Designing a minibinder against an Enterovirga acyl-CoA thioesterase

The target is an acyl-CoA thioesterase from an unclassified Enterovirga, possibly just one domain of it: MNGHVNNAVFAAMAESGRVNLFRTRLGDDERGETFWVIAKLTIEFKSELYYPGRVRTGTWIRHLGRSSLGLAQIIERDDGGVAATAEAVCVQMSRATRRPEPFSDARRRLANELLRSDPST

The starting minibinder is: SKIPEDFPQVPEDKFGDLSEEQLIEIAKEFFREQMYGFPELIDPENFDDADITVERDEDGNKIVIIRFRGWILRVRFIQGRGPAMLVIDLKPE

Predicted starting complex, target first:
């Protein structure tokens, strides 16, 4: 394995966490009227990832805009150590207009719940 | 239990060990993931039409820039004294 494969694995893990949040918590339909574009992504590598096993990815919403989400992510190793952190700006796009599309009231409410549902429980 | 591993990490020369070809492949993979929103205009498996360059910022970090189908992706591979970082921007031309 070379180093670029390790970096691709971190990016894929972060993406998987975002896709899971969109699909399971925000009612995203992959073939619907909207789609998501990552306008910005910063990944900071904190420690080396040990040979393939399981990692855990946490994703939460830091900011909620009209058509955008500020997301924060943590990728943890099985031993509890932080392998990487990520911050993302994701923009909801209209398939029809190819422009940012404001969140529906329903999606906004779902997103707002995620601002409060993380570890406040 | 943990997976105990004599896991040789990417050494202190993290992105610096990667060839431009390897850095470009990472950037292409990110770009391809965004293409699902534009399937009628973009063939995500073919970057022959893309304008791909590798530049350096003022700190010497490599930046892969892909211009393709009206979009600009920039992937900055940061390494130095602190933790290694990837900074990715994607925007329309």
């Amino acid at each position: 394995m070379n180093g670029h494969v390790n970096n691709a694995v971190f990016a894929a893990m972060a993406e998987s966490g975002r896709v899971n949040l969109f699909r399971t918590r925000l009612g995203d339909d992959e073939r619907g009227e909207t789609f998501w574009v990552i306008a910005k992504l910063t990944i900071e590598f904190k420690s080396e990832l040990y040979y393939p096993g399981r990692v855990r990815t946490g994703t939460w919403i830091r900011h909620l805009g009209r058509s955008s989400l500020g997301l924060a992510q943590i990728i943890e190793r099985d031993d509890g150590g932080v392998a990487a952190t990520a911050e993302a700006v994701c923009v909801q796009m209209s398939r029809a207009t190819r422009r940012p599309e404001p969140f529906s009231d329903a999606r906004r409410r779902l997103a707002n719940e995620l601002l409060r549902s993380d570890p406040s429980t | 239990s943990k997976i105990p591993e004599d896991f040789p990490q990417v050494p202190e020369d993290k992105f610096g060990d990667l060839s431009e070809e390897q850095l470009i492949e990472i950037a292409k993979e990110f770009f391809r993931e965004q293409m699902y929103g534009f399937p009628e205009l973009i063939d995500p498996e073919n970057f022959d039409d893309a304008d791909i360059t590798v530049e350096r910022d003022e700190d010497g970090n490599k930046i892969v820039i892909i211009r393709f189908r009206g979009w600009i992706l920039r992937v900055r591979f940061i390494q130095g004294r602190g933790p290694a970082m990837l900074v990715i921007d994607l925007k329309p031309e």

Every structure and binding effect here is computed rather than measured.

The first variant changes the binder's Ile26 to Leu and Glu40 to Tyr. The thing to know about this pair is that it strengthens the predicted interaction. Ile26, in the first helix, only grazes the target, whereas Leu rests against the target's Ala8, a small nonpolar partner. Tyr40 gives up a salt bridge to the target's Arg98, but the binder shifts and its Phe15 picks up the target's Phe10, Ser47 and Glu48. Better packing may outweigh the lost charge pair. This variant becomes the incumbent.

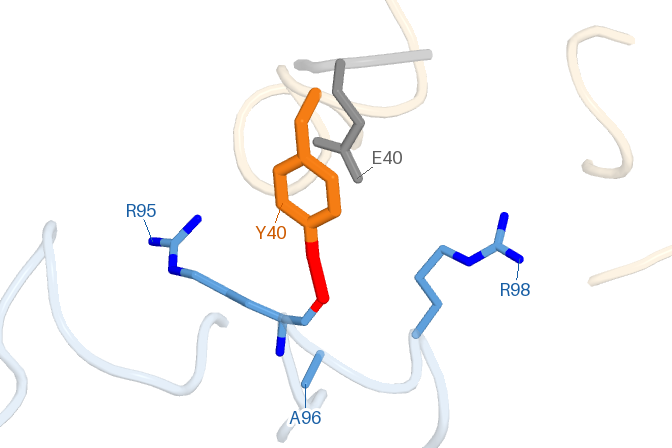
Glu40 to Tyr near the target's Arg95, Ala96 and Arg98, with the old side chain gray, the new one orange and the target blue. The close-ups each come from a single predicted structure, whose polar contacts are dashed; only those that persist from model to model count as bonds in the text.

Next come Phe7 to Val, Phe38 to Val, Tyr40 to Asp and Leu86 to Ile. Predicted binding after these substitutions is much weaker. The binder's Phe7 lies against the target's Tyr50, Tyr51 and Arg54, which the short Val mostly cannot reach. Val38 loses the target's Arg98, and Ile86 keeps its backbone hydrogen bond to the target's Ile43 but stops packing there.

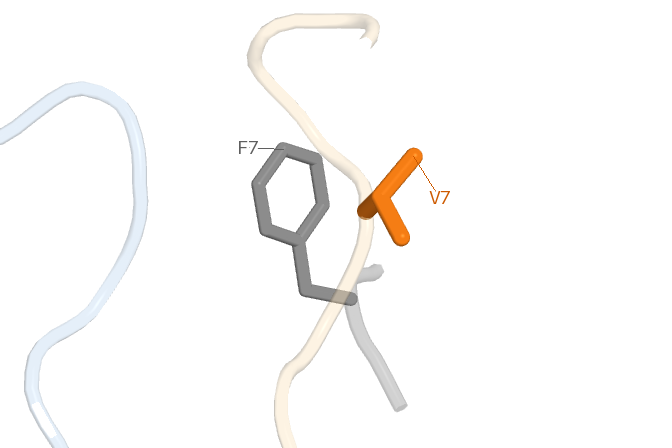
Phe7 to Val, with the old binder laid onto the new pose and no target residue close enough to draw.

So here's the deal with Pro8 to Ile and Leu90 to Asn: the variant is expected to bind far worse. No reliable complex emerges. The binder's Pro8 has no steady contact, but Leu90 sits in a strand that hydrogen-bonds to the target's Ala39 backbone. Polar Asn, a poor strand former, may unsettle that pairing.

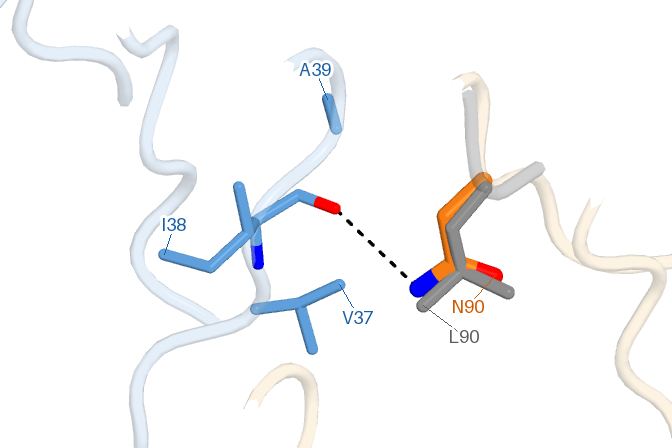
Leu90 to Asn beside the target's Val37, Ile38 and Ala39.

Combining Leu26 to Met, Phe30 to Leu, Tyr36 to Gln and Ala84 to Val greatly weakens the modelled interaction. Val84 adds packing on the target's Phe45, but the binder's helix loses its hold on the target's Ala8 and Ile38 at positions 26 and 30. That loosening probably costs more than Val adds.

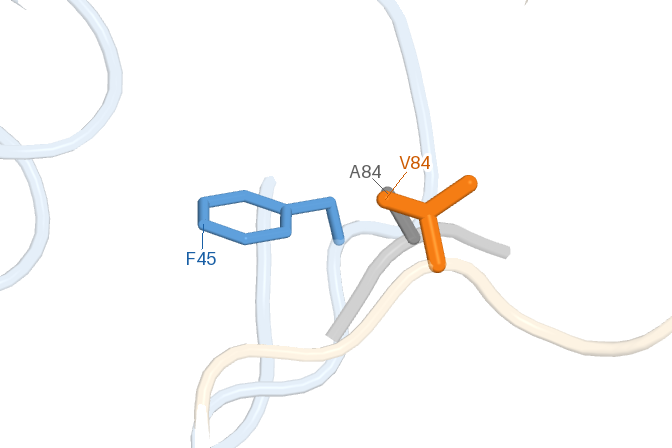
Ala84 to Val beside the target's Phe45.

After Phe15 to Trp and Asp89 to Tyr, computed binding is much weaker. The binder's Phe15 nestles among the target's Asn7, Phe10, Phe45, Ser47 and Glu48, where a larger ring may not fit, while Asp89 hardly reaches the target. The variant has no dependable placement, so crowding remains a guess.

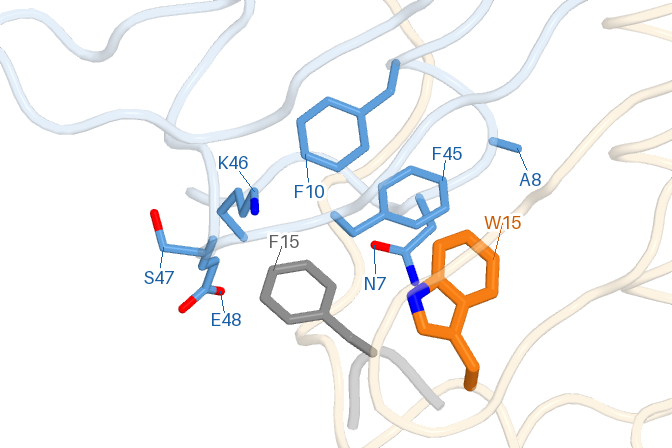
Phe15 to Trp on the earlier pose, among target residues including Asn7, Phe10 and Phe45.

Here's the story with Pro8 to Leu, Ala84 to Ser, Leu86 to Thr and Val87 to Tyr: the variant is predicted to bind far worse. Again its position is uncertain. The binder's Leu86 covers the target's Ile43 and Phe45, and the smaller, more polar Thr seems a poor match for that oily patch.

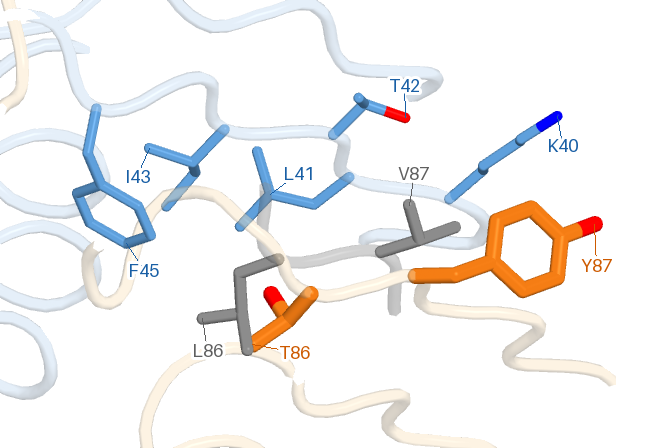
Leu86 to Thr and Val87 to Tyr on the earlier pose, along the target's Lys40 to Ile43 and Phe45.

The effect of Phe7 to Gln, Phe30 to Asp, Ile88 to Val and Leu90 to Phe is a sharply weaker predicted interaction. The binder's strand stays paired, and Phe90 even gains the target's Val37. But Gln7 and Asp30 make no lasting contact, so trading aromatic rings for polar groups is the likely cost.

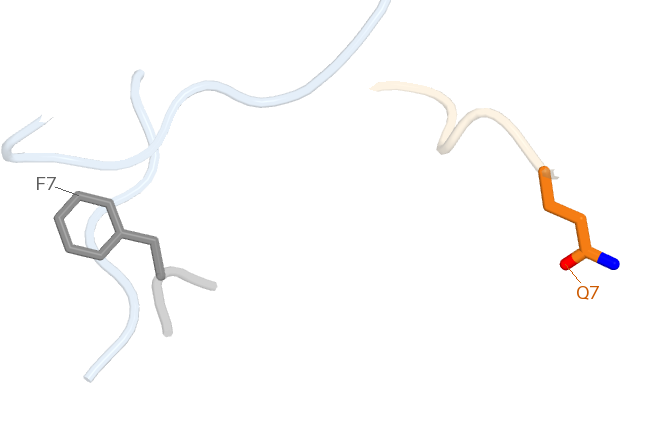
Phe7 to Gln, with the old binder laid onto the new pose and no target residue within drawing range.

Binding after Phe7 to Ile and Gly37 to Val is modelled as much weaker. Ile7 lets go of the target's Tyr50, Tyr51 and Arg54. The binder's position 37 skims the target either way, though Val may restrict a loop that needs glycine's flexibility.

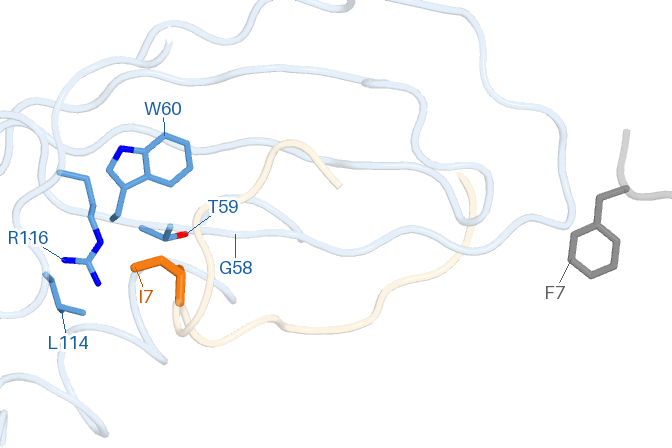
Phe7 to Ile, with the old binder laid onto the new pose, near target residues including Trp60, Leu114 and Arg116.

As for Gln34 to Tyr with Leu86 to Gly, the variant is expected to bind far worse. It finds no convincing pose. The binder's Gln34 hydrogen-bonds to the target's Ile38 backbone, which Tyr may fail to do, and Gly86 removes the side chain covering the target's Ile43 and Phe45.

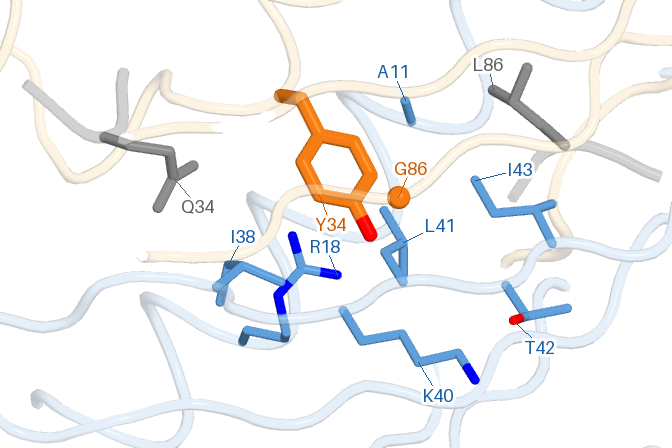
Gln34 to Tyr and Leu86 to Gly on the earlier pose, near target residues including Ile38, Leu41 and Ile43.

The thing to know about Phe7 to Leu, Gln9 to Pro, Gln34 to Val and Tyr40 to Glu is that together they strengthen the predicted interaction. Leu7 and Pro9 only brush the target, but their loop resettles: the binder's Pro8 now makes a backbone hydrogen bond to the target's Glu48 and packs on its Tyr50, and the binder's Val10 reaches the target's Phe45. Pro9 may stiffen the loop into this shape, compensating for the lost ring. Val34 packs on the target's Ile38 and bonds to it backbone to backbone, while the restored Glu40 makes no steady contact. No substitution can take sole credit, and all carry forward in the new incumbent.

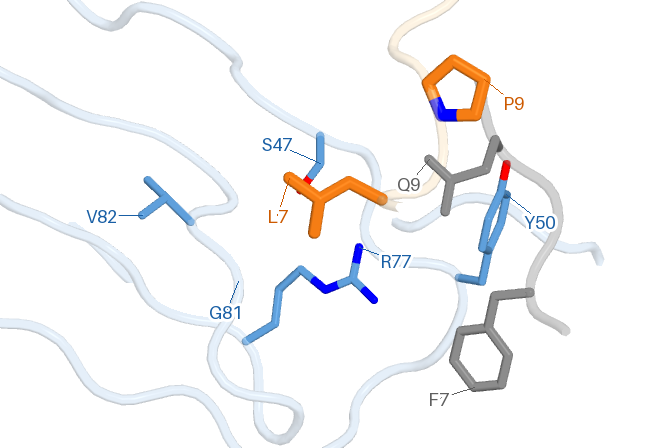
Phe7 to Leu and Gln9 to Pro, with the old binder laid onto the new pose, near the target's Ser47, Tyr50 and Arg77.

With Leu7 to Phe, Leu86 to Tyr, Val87 to Asp and Leu90 to Met, computed binding is much weaker. No trustworthy complex forms. Tyr may be too bulky for Leu86's place on the target's Ile43 and Phe45, and Asp suits a strand poorly.

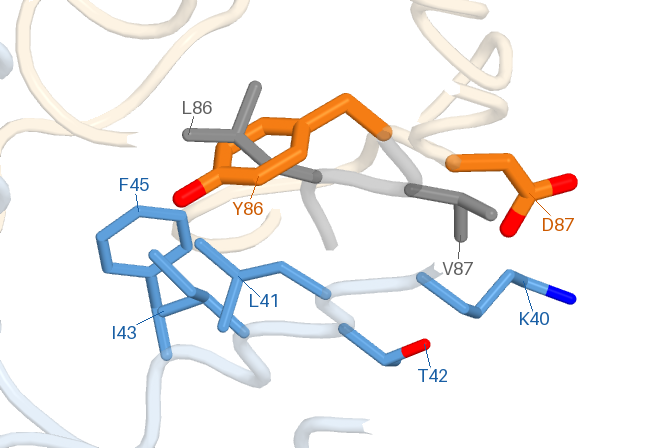
Leu86 to Tyr and Val87 to Asp on the earlier pose, beside the target's Lys40 to Ile43 and Phe45.

Here's the deal with Tyr36 to Phe and Ala84 to Met: the variant is predicted to bind worse. The binder's Tyr36 lies on the target's Val19 and Phe22, while Phe only skims Val19. Met84 adds packing on the target's Phe45, but the binder shifts and its Pro8 and Val10 lose their new contacts.

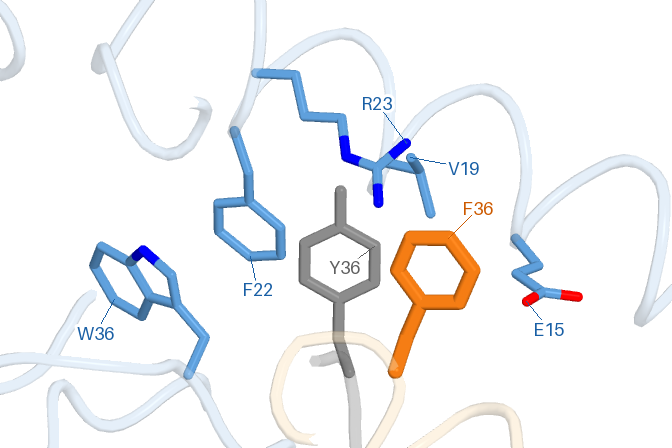
Tyr36 to Phe near target residues including Val19, Phe22 and Arg23.

Changing Met85 to His and Asp89 to Tyr greatly weakens the modelled interaction. Local contacts don't explain it: His85 still packs on the target's Glu44, and Tyr89 gains a hydrogen bond and packing with the target's Lys40. The cost may lie farther off, where the binder's Pro8 and Val10 again slip.

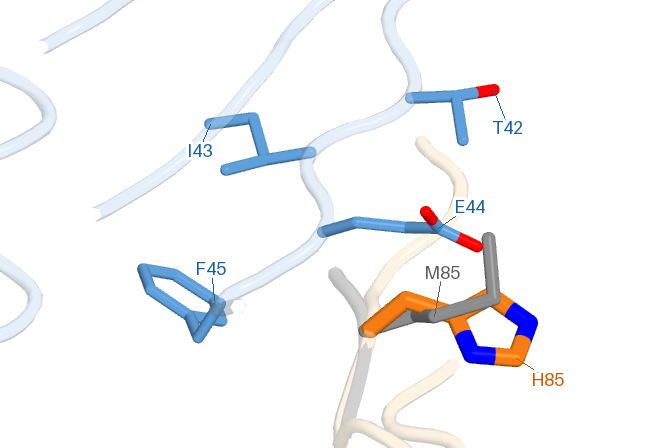
Met85 to His beside the target's Thr42, Ile43, Glu44 and Phe45.

Binding after Pro9 to Tyr and Phe38 to Thr is expected to be much weaker. Tyr9 makes only glancing contact, and the neighbouring Pro8 loses the target's Glu48 and Tyr50, consistent with Pro9 shaping the loop. Thr38 trades the target's Arg98 for its Phe35, giving up a ring well suited to lying against arginine.

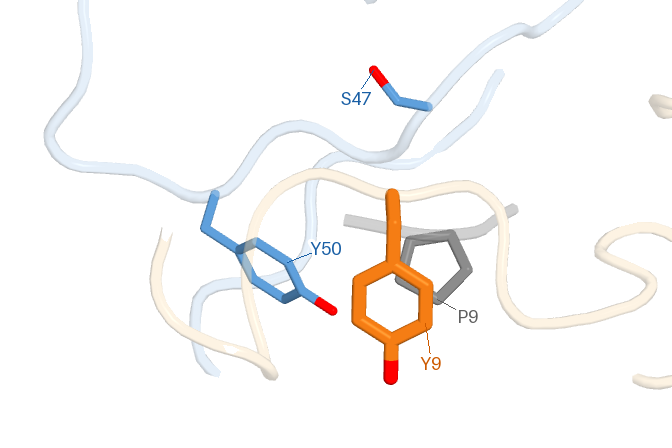
Pro9 to Tyr near the target's Ser47 and Tyr50.

Take Lys2 to Phe, Pro11 to Lys, Leu18 to Tyr and Glu33 to Thr, and the variant is predicted to bind worse. Tyr18 gains backbone-directed hydrogen bonds to the target's Gly3 and His4. Thr33 removes a like-charge encounter with the target's Glu15, but also a salt bridge to its Arg18. That loss, with the binder's Pro8 and Val10 slipping, may outweigh the gains.

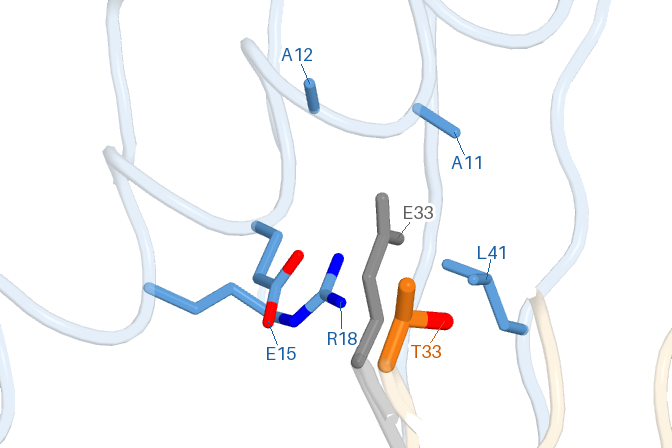
Glu33 to Thr near target residues including Glu15, Arg18 and Leu41.

Together, Pro11 to Glu, Phe15 to Leu, Phe30 to Tyr and Leu86 to Lys sharply weaken the computed interaction. The pose is unresolved, but there are several suspects. Glu11 would face the target's like-charged Glu48, Leu15 offers less surface to the target's Phe45, and Tyr30 and Lys86 would bring polar groups to the target's nonpolar Ile43.

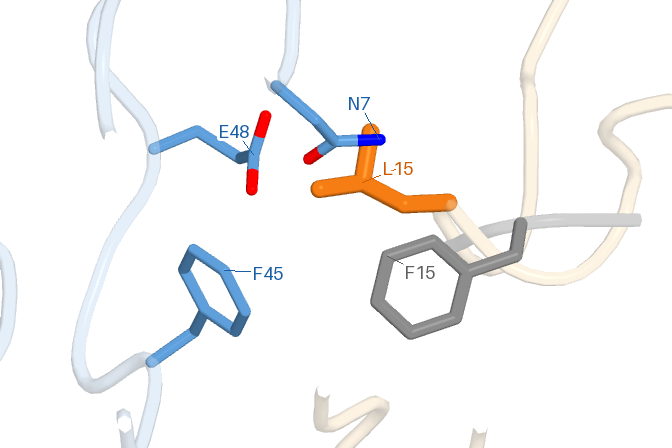
Phe15 to Leu on the earlier pose, beside the target's Asn7, Phe45 and Glu48.

Predicted binding after Leu7 to Phe and Ala84 to Glu is much weaker. The model cannot place this variant with confidence. Phe7 works in earlier designs but may not suit the resettled loop, and Glu84 would put a charge where the binder's backbone meets the target's Phe45, near its acidic Glu44.

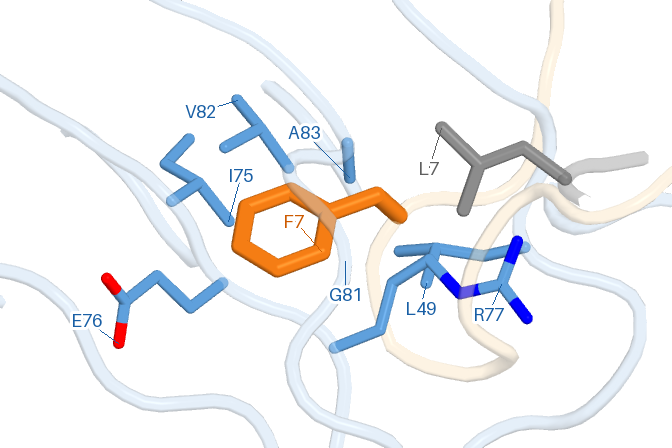
Leu7 to Phe on the earlier pose, near target residues including Leu49, Ile75 and Arg77.

The best design overall carries Leu7, Pro9, Leu26 and Val34, with position 40 back at Glu. It is predicted to bind far better than the start, with a confidently modelled interface: SKIPEDLPPVPEDKFGDLSEEQLIELAKEFFREVMYGFPELIDPENFDDADITVERDEDGNKIVIIRFRGWILRVRFIQGRGPAMLVIDLKPE

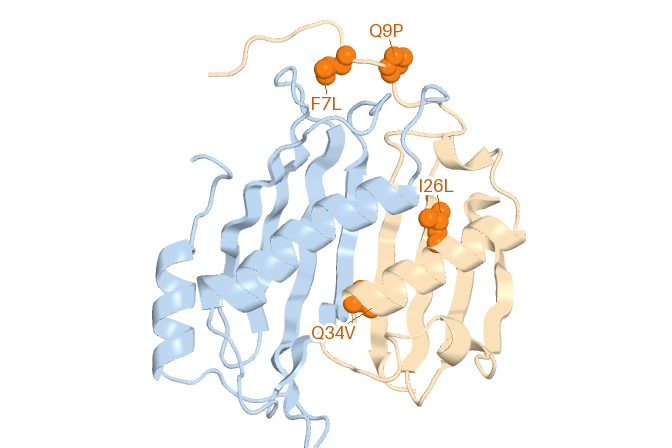
The final complex, with the target pale blue, the binder pale orange and side chains that differ from the start as orange spheres.

The predictions favor a binder that extends the target's sheet, with binder residues 84, 86, 88 and 90 hydrogen-bonding to the backbone of the target's Phe45, Ile43, Leu41 and Ala39. They prefer a small Ala at 84 and aliphatic Leu86, Ile88 and Leu90. Every variant that replaces Ala84 or Leu86 fares worse, though always alongside other substitutions.

Around that strand, the models favor nonpolar packing from the binder's helix: Leu26 on the target's Ala8, Phe30 on its Ala11 and Ile43, and Val34 on its Ile38, with Glu33 pairing with the target's Arg18. In the loops, they favor rings, with Phe15 on the target's Phe45, Tyr36 on its Val19 and Phe22, and Phe38 on its Arg98. They also favor a proline-rich early loop that holds the binder's Pro8 against the target's Glu48 and Tyr50.

The predictions argue against polar or charged groups on the nonpolar patches, shrinking those anchoring rings, and adding bulk along the strand, where a new local contact can coincide with a lost grip elsewhere.